# Designing a minibinder for Elongin-B

Elongin-B is a ubiquitin-like protein that partners with Elongin-C. Its site here comprises strands, one side of a helix and several loops.

Target sequence: MDVFLMIRRHKTTIFTDAKESSTVFELKRIVEGILKRPPDEQRLYKDDQLLDDGKTLGECGFTSQTARPQAPATVGLAFRAEDTFEALCIEPFSSPPELPDVMKPQDSGSSANEQAVQ

Starting binder, 91 residues: GEPKIRVKFKSPDGGLYIVVFEDPEDLEEVLPLLPGIRLKMVEVEVKELEELRKVLEALSGYNAKIERMEKKGDYYRLMLRFKRKEEEENQ

Predicted starting complex, target first:
């Protein structure tokens, strides 16, 4: 079963999928490949709860019903700064998330059938 | 390791967004969630150019052109320029 996640730290957001049966440690390996910080410099959170490396994402409460592609679940990320971990800090989006259709100039629904692209 | 496709972009508010899925068709489900996104210039990293084709197919509502390509370690890094197909077809 796949779960769809947003891994978020400061102004950085990583959209990724994972198996519900994969571990928190394995998710840290994905973060390592992207942001180049090893797992021992990472903390992952669900809400305000620190996640244990050995637990599966399912055991942490991420399920295919609650972590969907259209509504991915949020995983908080904090890095170690020298001797201590930073506090978890996720910047809110500075403007509401916009759908691609909002980026369409306007008005004319006469644009050639953008919604039919499939 | 399974191949992963990475799409990186910055939003106008300075946010960094990185999309990594095993199946590039999932990208269509995530695009509406990206805040303030304008898919005009994005960075794509793929292990094989076959995966680039899959990304372009998943973005079929857009015309994508390779602006720049380089090989970085085990990955091809590409800068893609996008334009909506409707803009070109309505010329």
């Amino acid at each position: 079963m796949d779960v769809f996640l947003m891994i978020r730290r400061h102004k950085t957001t990583i959209f990724t999928d994972a198996k519900e049966s994969s571990t928190v440690f394995e998710l840290k390996r994905i973060v390592e490949g992207i942001l180049k910080r090893p797992p021992d410099e990472q903390r992952l959170y669900k809400d305000d709860q620190l996640l244990d490396d050995g637990k599966t994402l399912g055991e942490c409460g991420f399920t295919s019903q609650t972590a969907r592609p259209q509504a991915p679940a949020t995983v908080g990320l904090a890095f170690r700064a020298e001797d201590t971990f930073e506090a978890l800090c996720i910047e809110p989006f500075s403007s509401p998330p916009e759908l691609p259709d909002v980026m369409k100039p306007q008005d004319s629904g006469s644009s050639a059938n953008e919604q039919a692209v499939q | 390791g399974e191949p992963k496709i990475r799409v990186k972009f910055k939003s106008p508010d300075g946010g960094l967004y990185i999309v990594v899925f095993e199946d590039p068709e999932d990208l269509e489900e995530v695009l509406p969630l990206l805040p303030g996104i304008r898919l005009k210039m994005v960075e794509v990293e793929v292990k094989e150019l076959e995966e680039l084709r899959k990304v372009l197919e998943a973005l079929s509502g857009y015309n994508a052109k390779i602006e720049r390509m380089e090989k970085k370690g085990d990955y091809y890094r590409l800068m893609l320029r996008f334009k909506r197909k409707e803009e070109e077809e309505n010329q």

All structures and binding effects below are inferred by computation rather than observed. Each mutant makes replacements in the template, the best binder so far.

## Mutant 1

Q: What do F to W at position 21, V to A at position 30 and E to H at position 86 do to binding?

A: They greatly weaken predicted binding. Binder F21 and V30 both rested against target F15, while E86 had no steady partner. No reliable pose remains, possibly because the packing around F15 is disturbed.

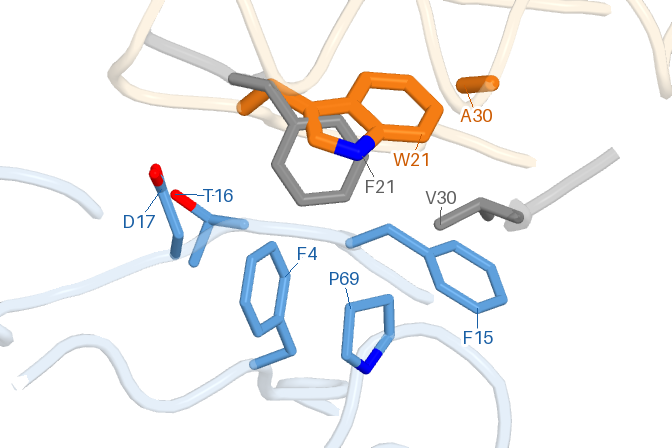
F to W at position 21 and V to A at position 30, overlaid on the template pose near target F4 and F15, with old side chains gray, new ones orange and target residues blue. Throughout, dashed lines are the polar contacts of just the one model drawn; some don't hold up in repeat predictions, and the text doesn't count them.

## Mutant 2

Q: Might you tell me whether E to Y at position 29 makes a weaker binder?

A: Not weaker; predicted stronger, in fact, and it becomes the template. Binder helix residue E29 touched target P69 and hydrogen-bonded to Q70. In a shifted pose, Y29 lies against both, suggesting that this loop suits a broad ring.

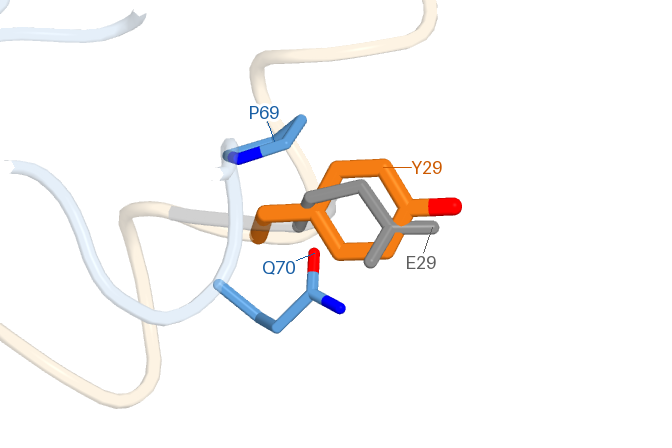
E to Y at position 29, beside target P69 and Q70.

## Mutant 3

Q: Are E to N at position 22 and L to N at position 33 likely to gain or lose affinity?

A: A large loss is predicted, with no dependable pose. Binder E22's backbone hydrogen-bonded to target D17, and L33 touched target F15 and P72. Polar asparagine may suit those rings poorly.

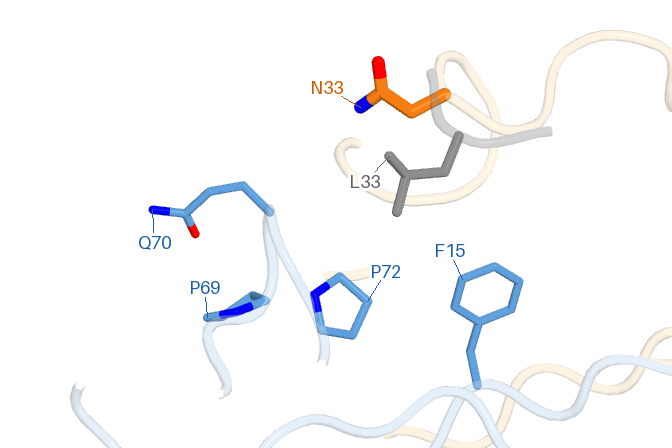
L to N at position 33, overlaid on the template pose near target F15 and P72.

## Mutant 4

Q: What do V to E at position 19 and V to I at position 20 do to binding?

A: They sharply weaken modelled binding, leaving the pose uncertain. Binder strand residues V19 and V20 touched target F15 and I34, respectively. Charge beside F15 or crowding near I34 could be responsible.

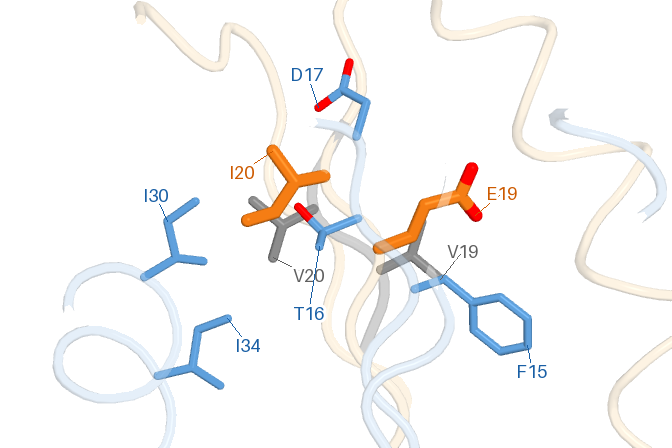
V to E at position 19 and V to I at position 20, overlaid on the template pose near target F15 and I34.

## Mutant 5

Q: Could you tell me whether I to T at position 18 makes a weaker binder?

A: Not weaker, just about equivalent in prediction, so the template stays. Threonine loses contact with target I14 but keeps I34 and the backbone hydrogen bonds to T13 and F15, apparently enough here.

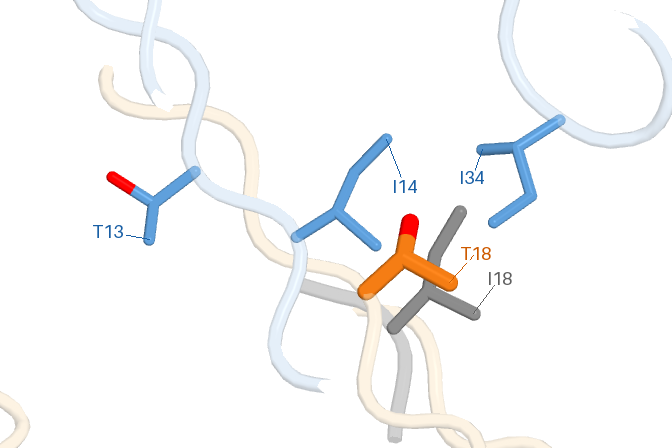
I to T at position 18 near target I14 and I34, with the old binder overlaid on the new pose.

## Mutant 6

Q: Are D to H at position 13, L to M at position 16 and L to R at position 33 likely to gain or lose affinity?

A: They are expected to lose heavily, and no credible pose emerges. Binder D13 and L16 made backbone hydrogen bonds to target K11. Arginine may fit poorly where L33 met nonpolar target F15 and P72, though its effect is not isolated.

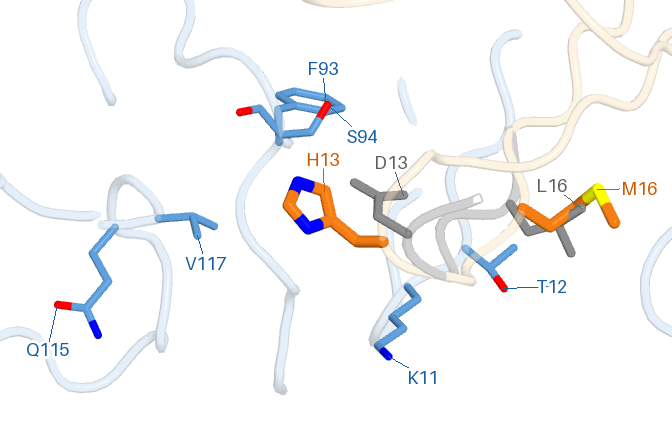
D to H at position 13 and L to M at position 16, near target K11 and T12.

## Mutant 7

Q: What does D to G at position 23 do to binding?

A: It greatly weakens predicted binding and leaves placement unresolved. Binder D23 only grazed target D17, so contacts do not explain this. Glycine may loosen the binder's loop.

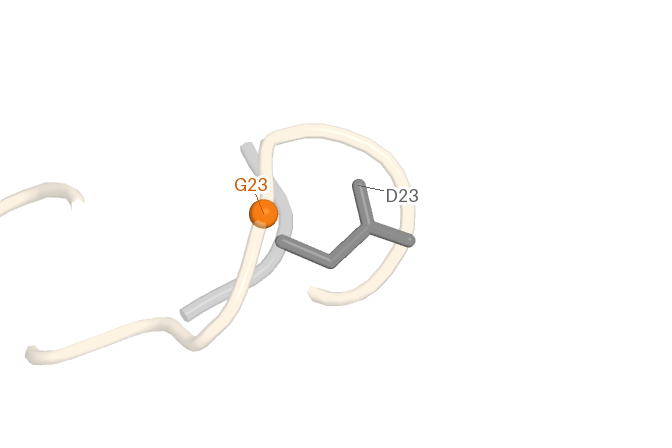
D to G at position 23, overlaid on the template pose, with no target residue close enough to draw.

## Mutant 8

Q: Might I to V at position 18, D to L at position 26 and L to A at position 33 make a weaker binder?

A: Yes, far weaker by prediction, without a trustworthy pose. Binder I18 touched target I14 and I34, D26 touched F4, and L33 touched F15 and P72. Shortening two nonpolar side chains may leave gaps.

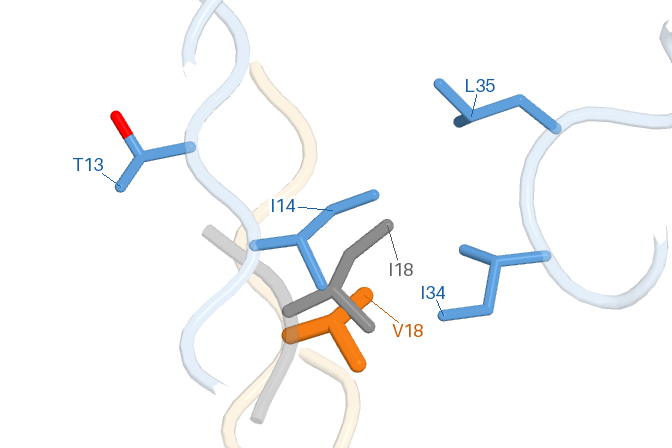
I to V at position 18, overlaid on the template pose near target I14 and I34.

## Mutant 9

Q: Are G to I at position 14 and L to D at position 16 likely to gain or lose affinity?

A: A loss is predicted. Binder I14 reaches target S94, but the pose shifts and binder D13 loses its hydrogen bond to target K11. Aspartate, generally a poor strand former, keeps position 16's backbone pairing but loses target T12.

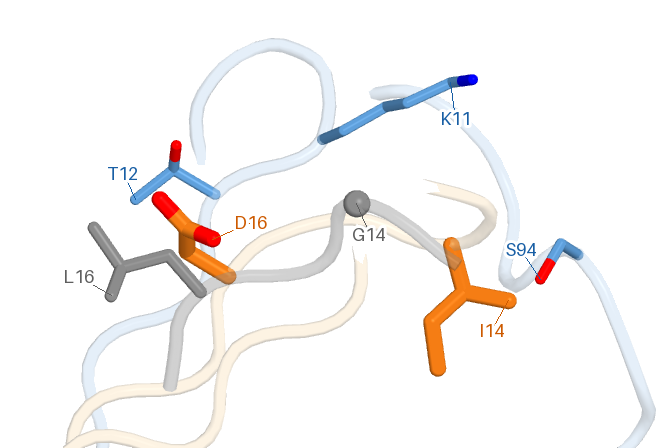
G to I at position 14 and L to D at position 16, near target K11, T12 and S94.

## Mutant 10

Q: What do L to R at position 16 and D to S at position 26 do to binding?

A: They severely weaken computed binding, and the pose becomes unreliable. Binder L16 lay against target T12, and D26 against target F4. Either replacement could disturb that packing.

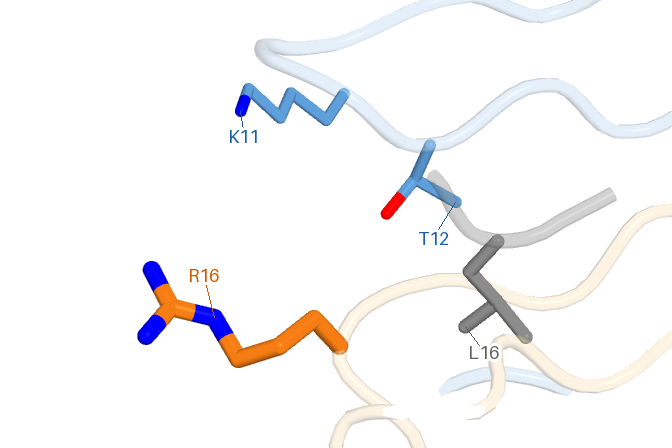
L to R at position 16, overlaid on the template pose near target K11 and T12.

## Mutant 11

Q: Would D to E at position 26 and Y to E at position 29 make a weaker binder?

A: Yes, predicted to be far weaker, with no settled placement. The binder gives up its ring against target P69 and Q70, while position 26 stays acidic near target D17. Both may matter.

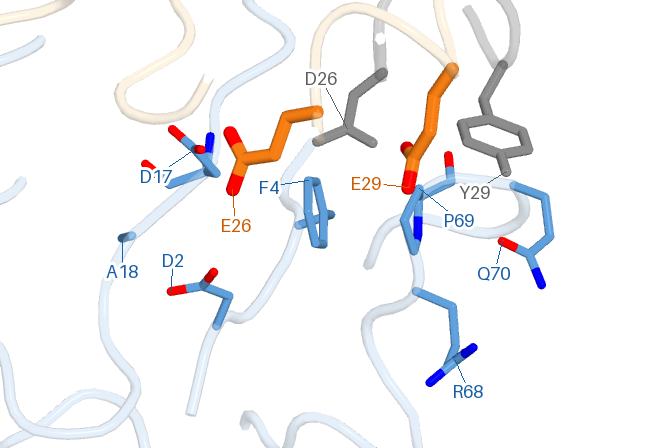
D to E at position 26 and Y to E at position 29, overlaid on the template pose near target F4, D17 and P69.

## Mutant 12

Q: Are K to S at position 4 and Y to L at position 17 likely to gain or lose affinity?

A: A steep loss is expected, with no convincing pose. Serine cannot keep binder K4's salt bridge to target D17, and leucine lacks the ring that met target T13 and F93. Their effects cannot be separated.

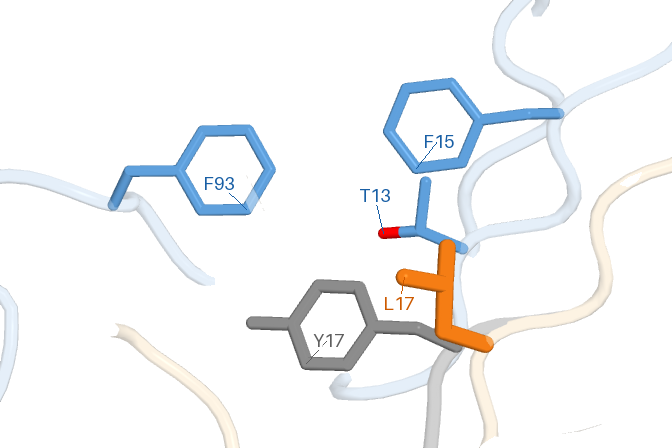
Y to L at position 17, overlaid on the template pose near target T13 and F93.

## Mutant 13

Q: What do L to I at position 16 and I to V at position 18 do to binding?

A: They weaken predicted binding. Strand pairing survives, but packing against target T12 and I14 disappears, as does binder E22's hydrogen bond to target D17. Shape seems to matter even among similar nonpolar residues.

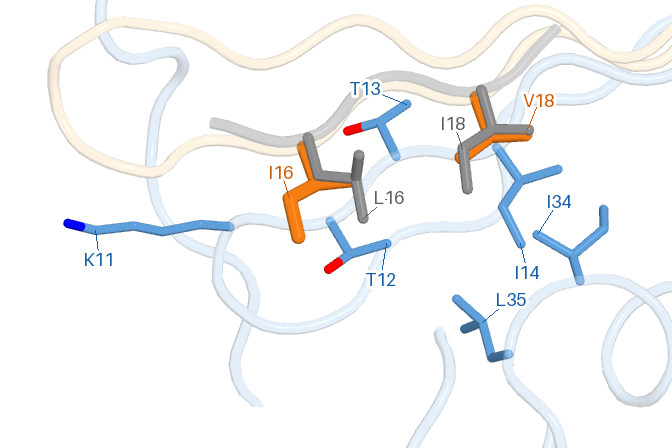
L to I at position 16 and I to V at position 18, near target T12, I14 and I34.

## Mutant 14

Q: Might G to E at position 15 and P to K at position 35 make a weaker binder?

A: Not weaker; predicted far stronger, and both enter the template. Binder G15 scarcely reached target K11, whereas E15 lies against K11 and S94 and hydrogen-bonds to S94. Position 35 trades target F93 for a hydrogen bond to the backbone of target G109.

As the pose shifts, binder Y17 gains target F15 and binder I37 gains target F93. The new polar contacts and rearranged packing may both contribute.

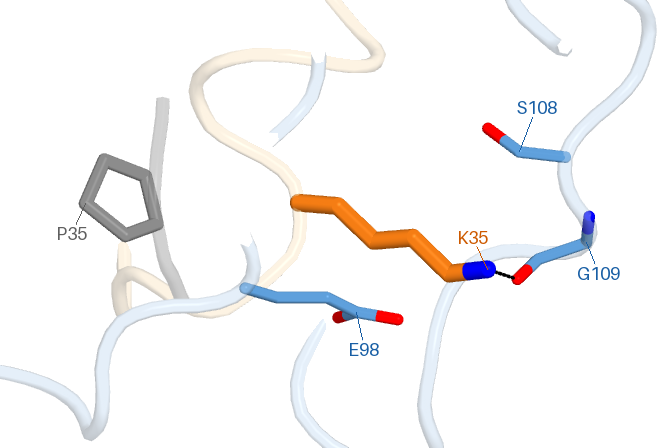
P to K at position 35 near target E98 and G109, with the old binder overlaid on the new pose.

## Mutant 15

Q: Is I to T at position 18 likely to gain or lose affinity in this template?

A: A large loss is predicted, and placement becomes uncertain. Binder I18 paired with target T13 and F15 and touched I34. These contacts do not explain why mutant 5 tolerated threonine; perhaps the shifted pose depends more on a nonpolar residue here.

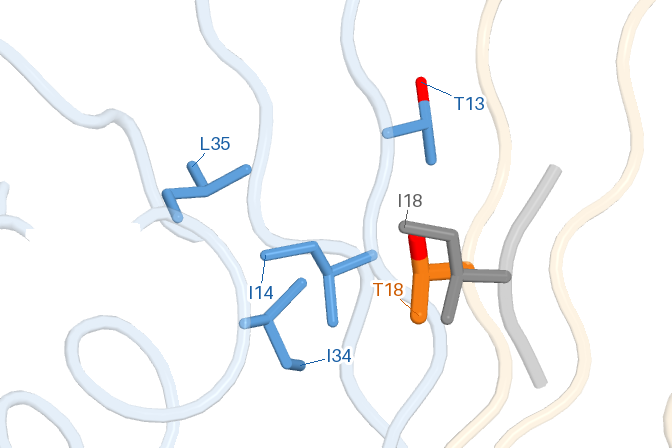
I to T at position 18, near target I14 and I34.

## Mutant 16

Q: What do V to A at position 20, D to Y at position 26 and L to Y at position 33 do to binding?

A: They strengthen modelled binding, and all enter the template. Binder A20 keeps its backbone hydrogen bonds but loses target I34. Y26 keeps target F4, adds P69 and removes a like charge near D17. Y33 exchanges target P72 for M6, F15, F93 and P97.

Broader aromatic packing and less repulsion plausibly outweigh the contacts lost as the pose shifts, including those of binder Y17 and L34 with target F15.

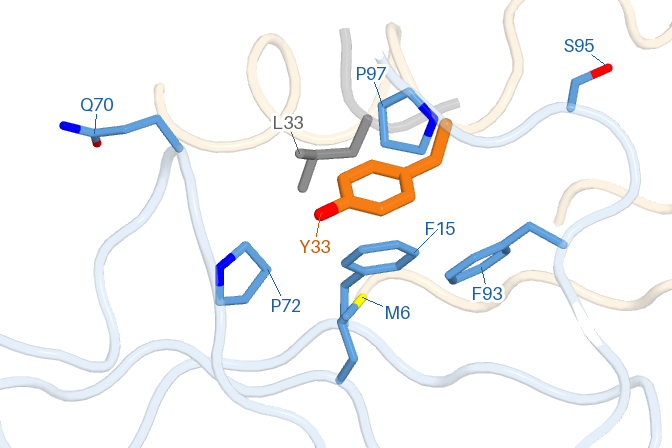
L to Y at position 33, among target M6, F15, F93 and P97.

## Mutant 17

Q: Would V to A at position 19 and G to N at position 36 make a weaker binder?

A: Not weaker; predicted stronger, and both are kept. Binder A19 largely withdraws from target F15. Loop residue G36 only brushed target S95, whereas N36 hydrogen-bonds to it through backbone and side chain. Binder P3 also gains target I30. These additions may outweigh the lost packing.

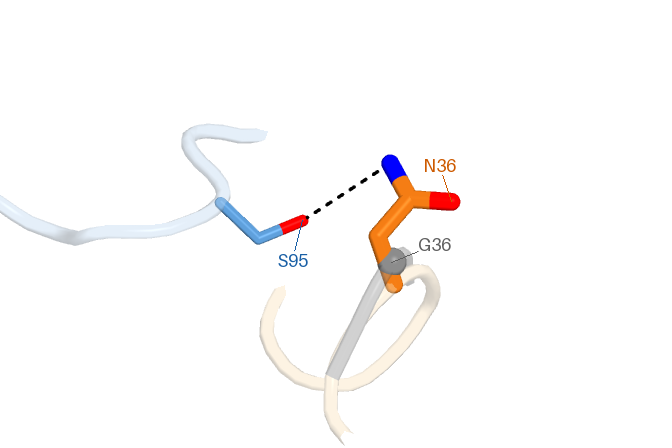
G to N at position 36, beside target S95.

## What the target wants

Mutant 17 is the best design overall, predicted to bind far better than the start, with a confidently modelled interface.

Final sequence: GEPKIRVKFKSPDGELYIAAFEDPEYLEYVLPYLKNIRLKMVEVEVKELEELRKVLEALSGYNAKIERMEKKGDYYRLMLRFKRKEEEENQ

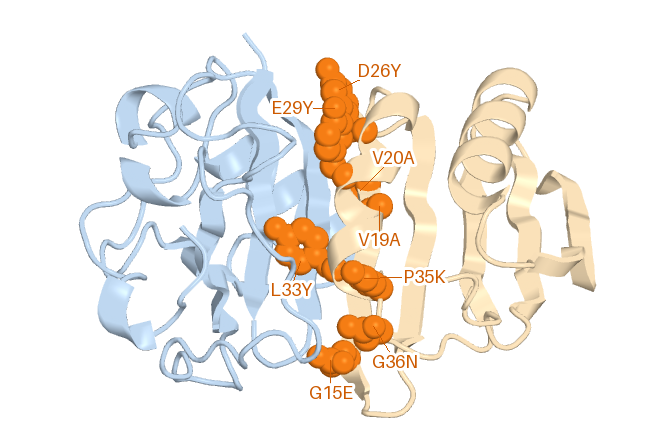
The final complex, with the target pale blue, the binder pale orange and side chains that differ from the start as orange spheres.

The predictions favor a binder strand whose backbone at positions 16, 18 and 20 pairs with target K11, T13 and F15. Its preferred side chains are L16, Y17 and I18, while alanine can serve at 19 and 20. Binder F21 and V30 cover target F15, and helix tyrosines at 26, 29 and 33 meet the target's phenylalanines and prolines. Polar E15 and N36 hydrogen-bond to target S94 and S95. Of the retained replacements, only Y29 is supported by a mutant of its own.

The predictions disfavor glycine at binder position 23 and, depending on the template, threonine at 18. Combined replacements also argue, less directly, against charge at 16 or 19 and against small or charged side chains at 33.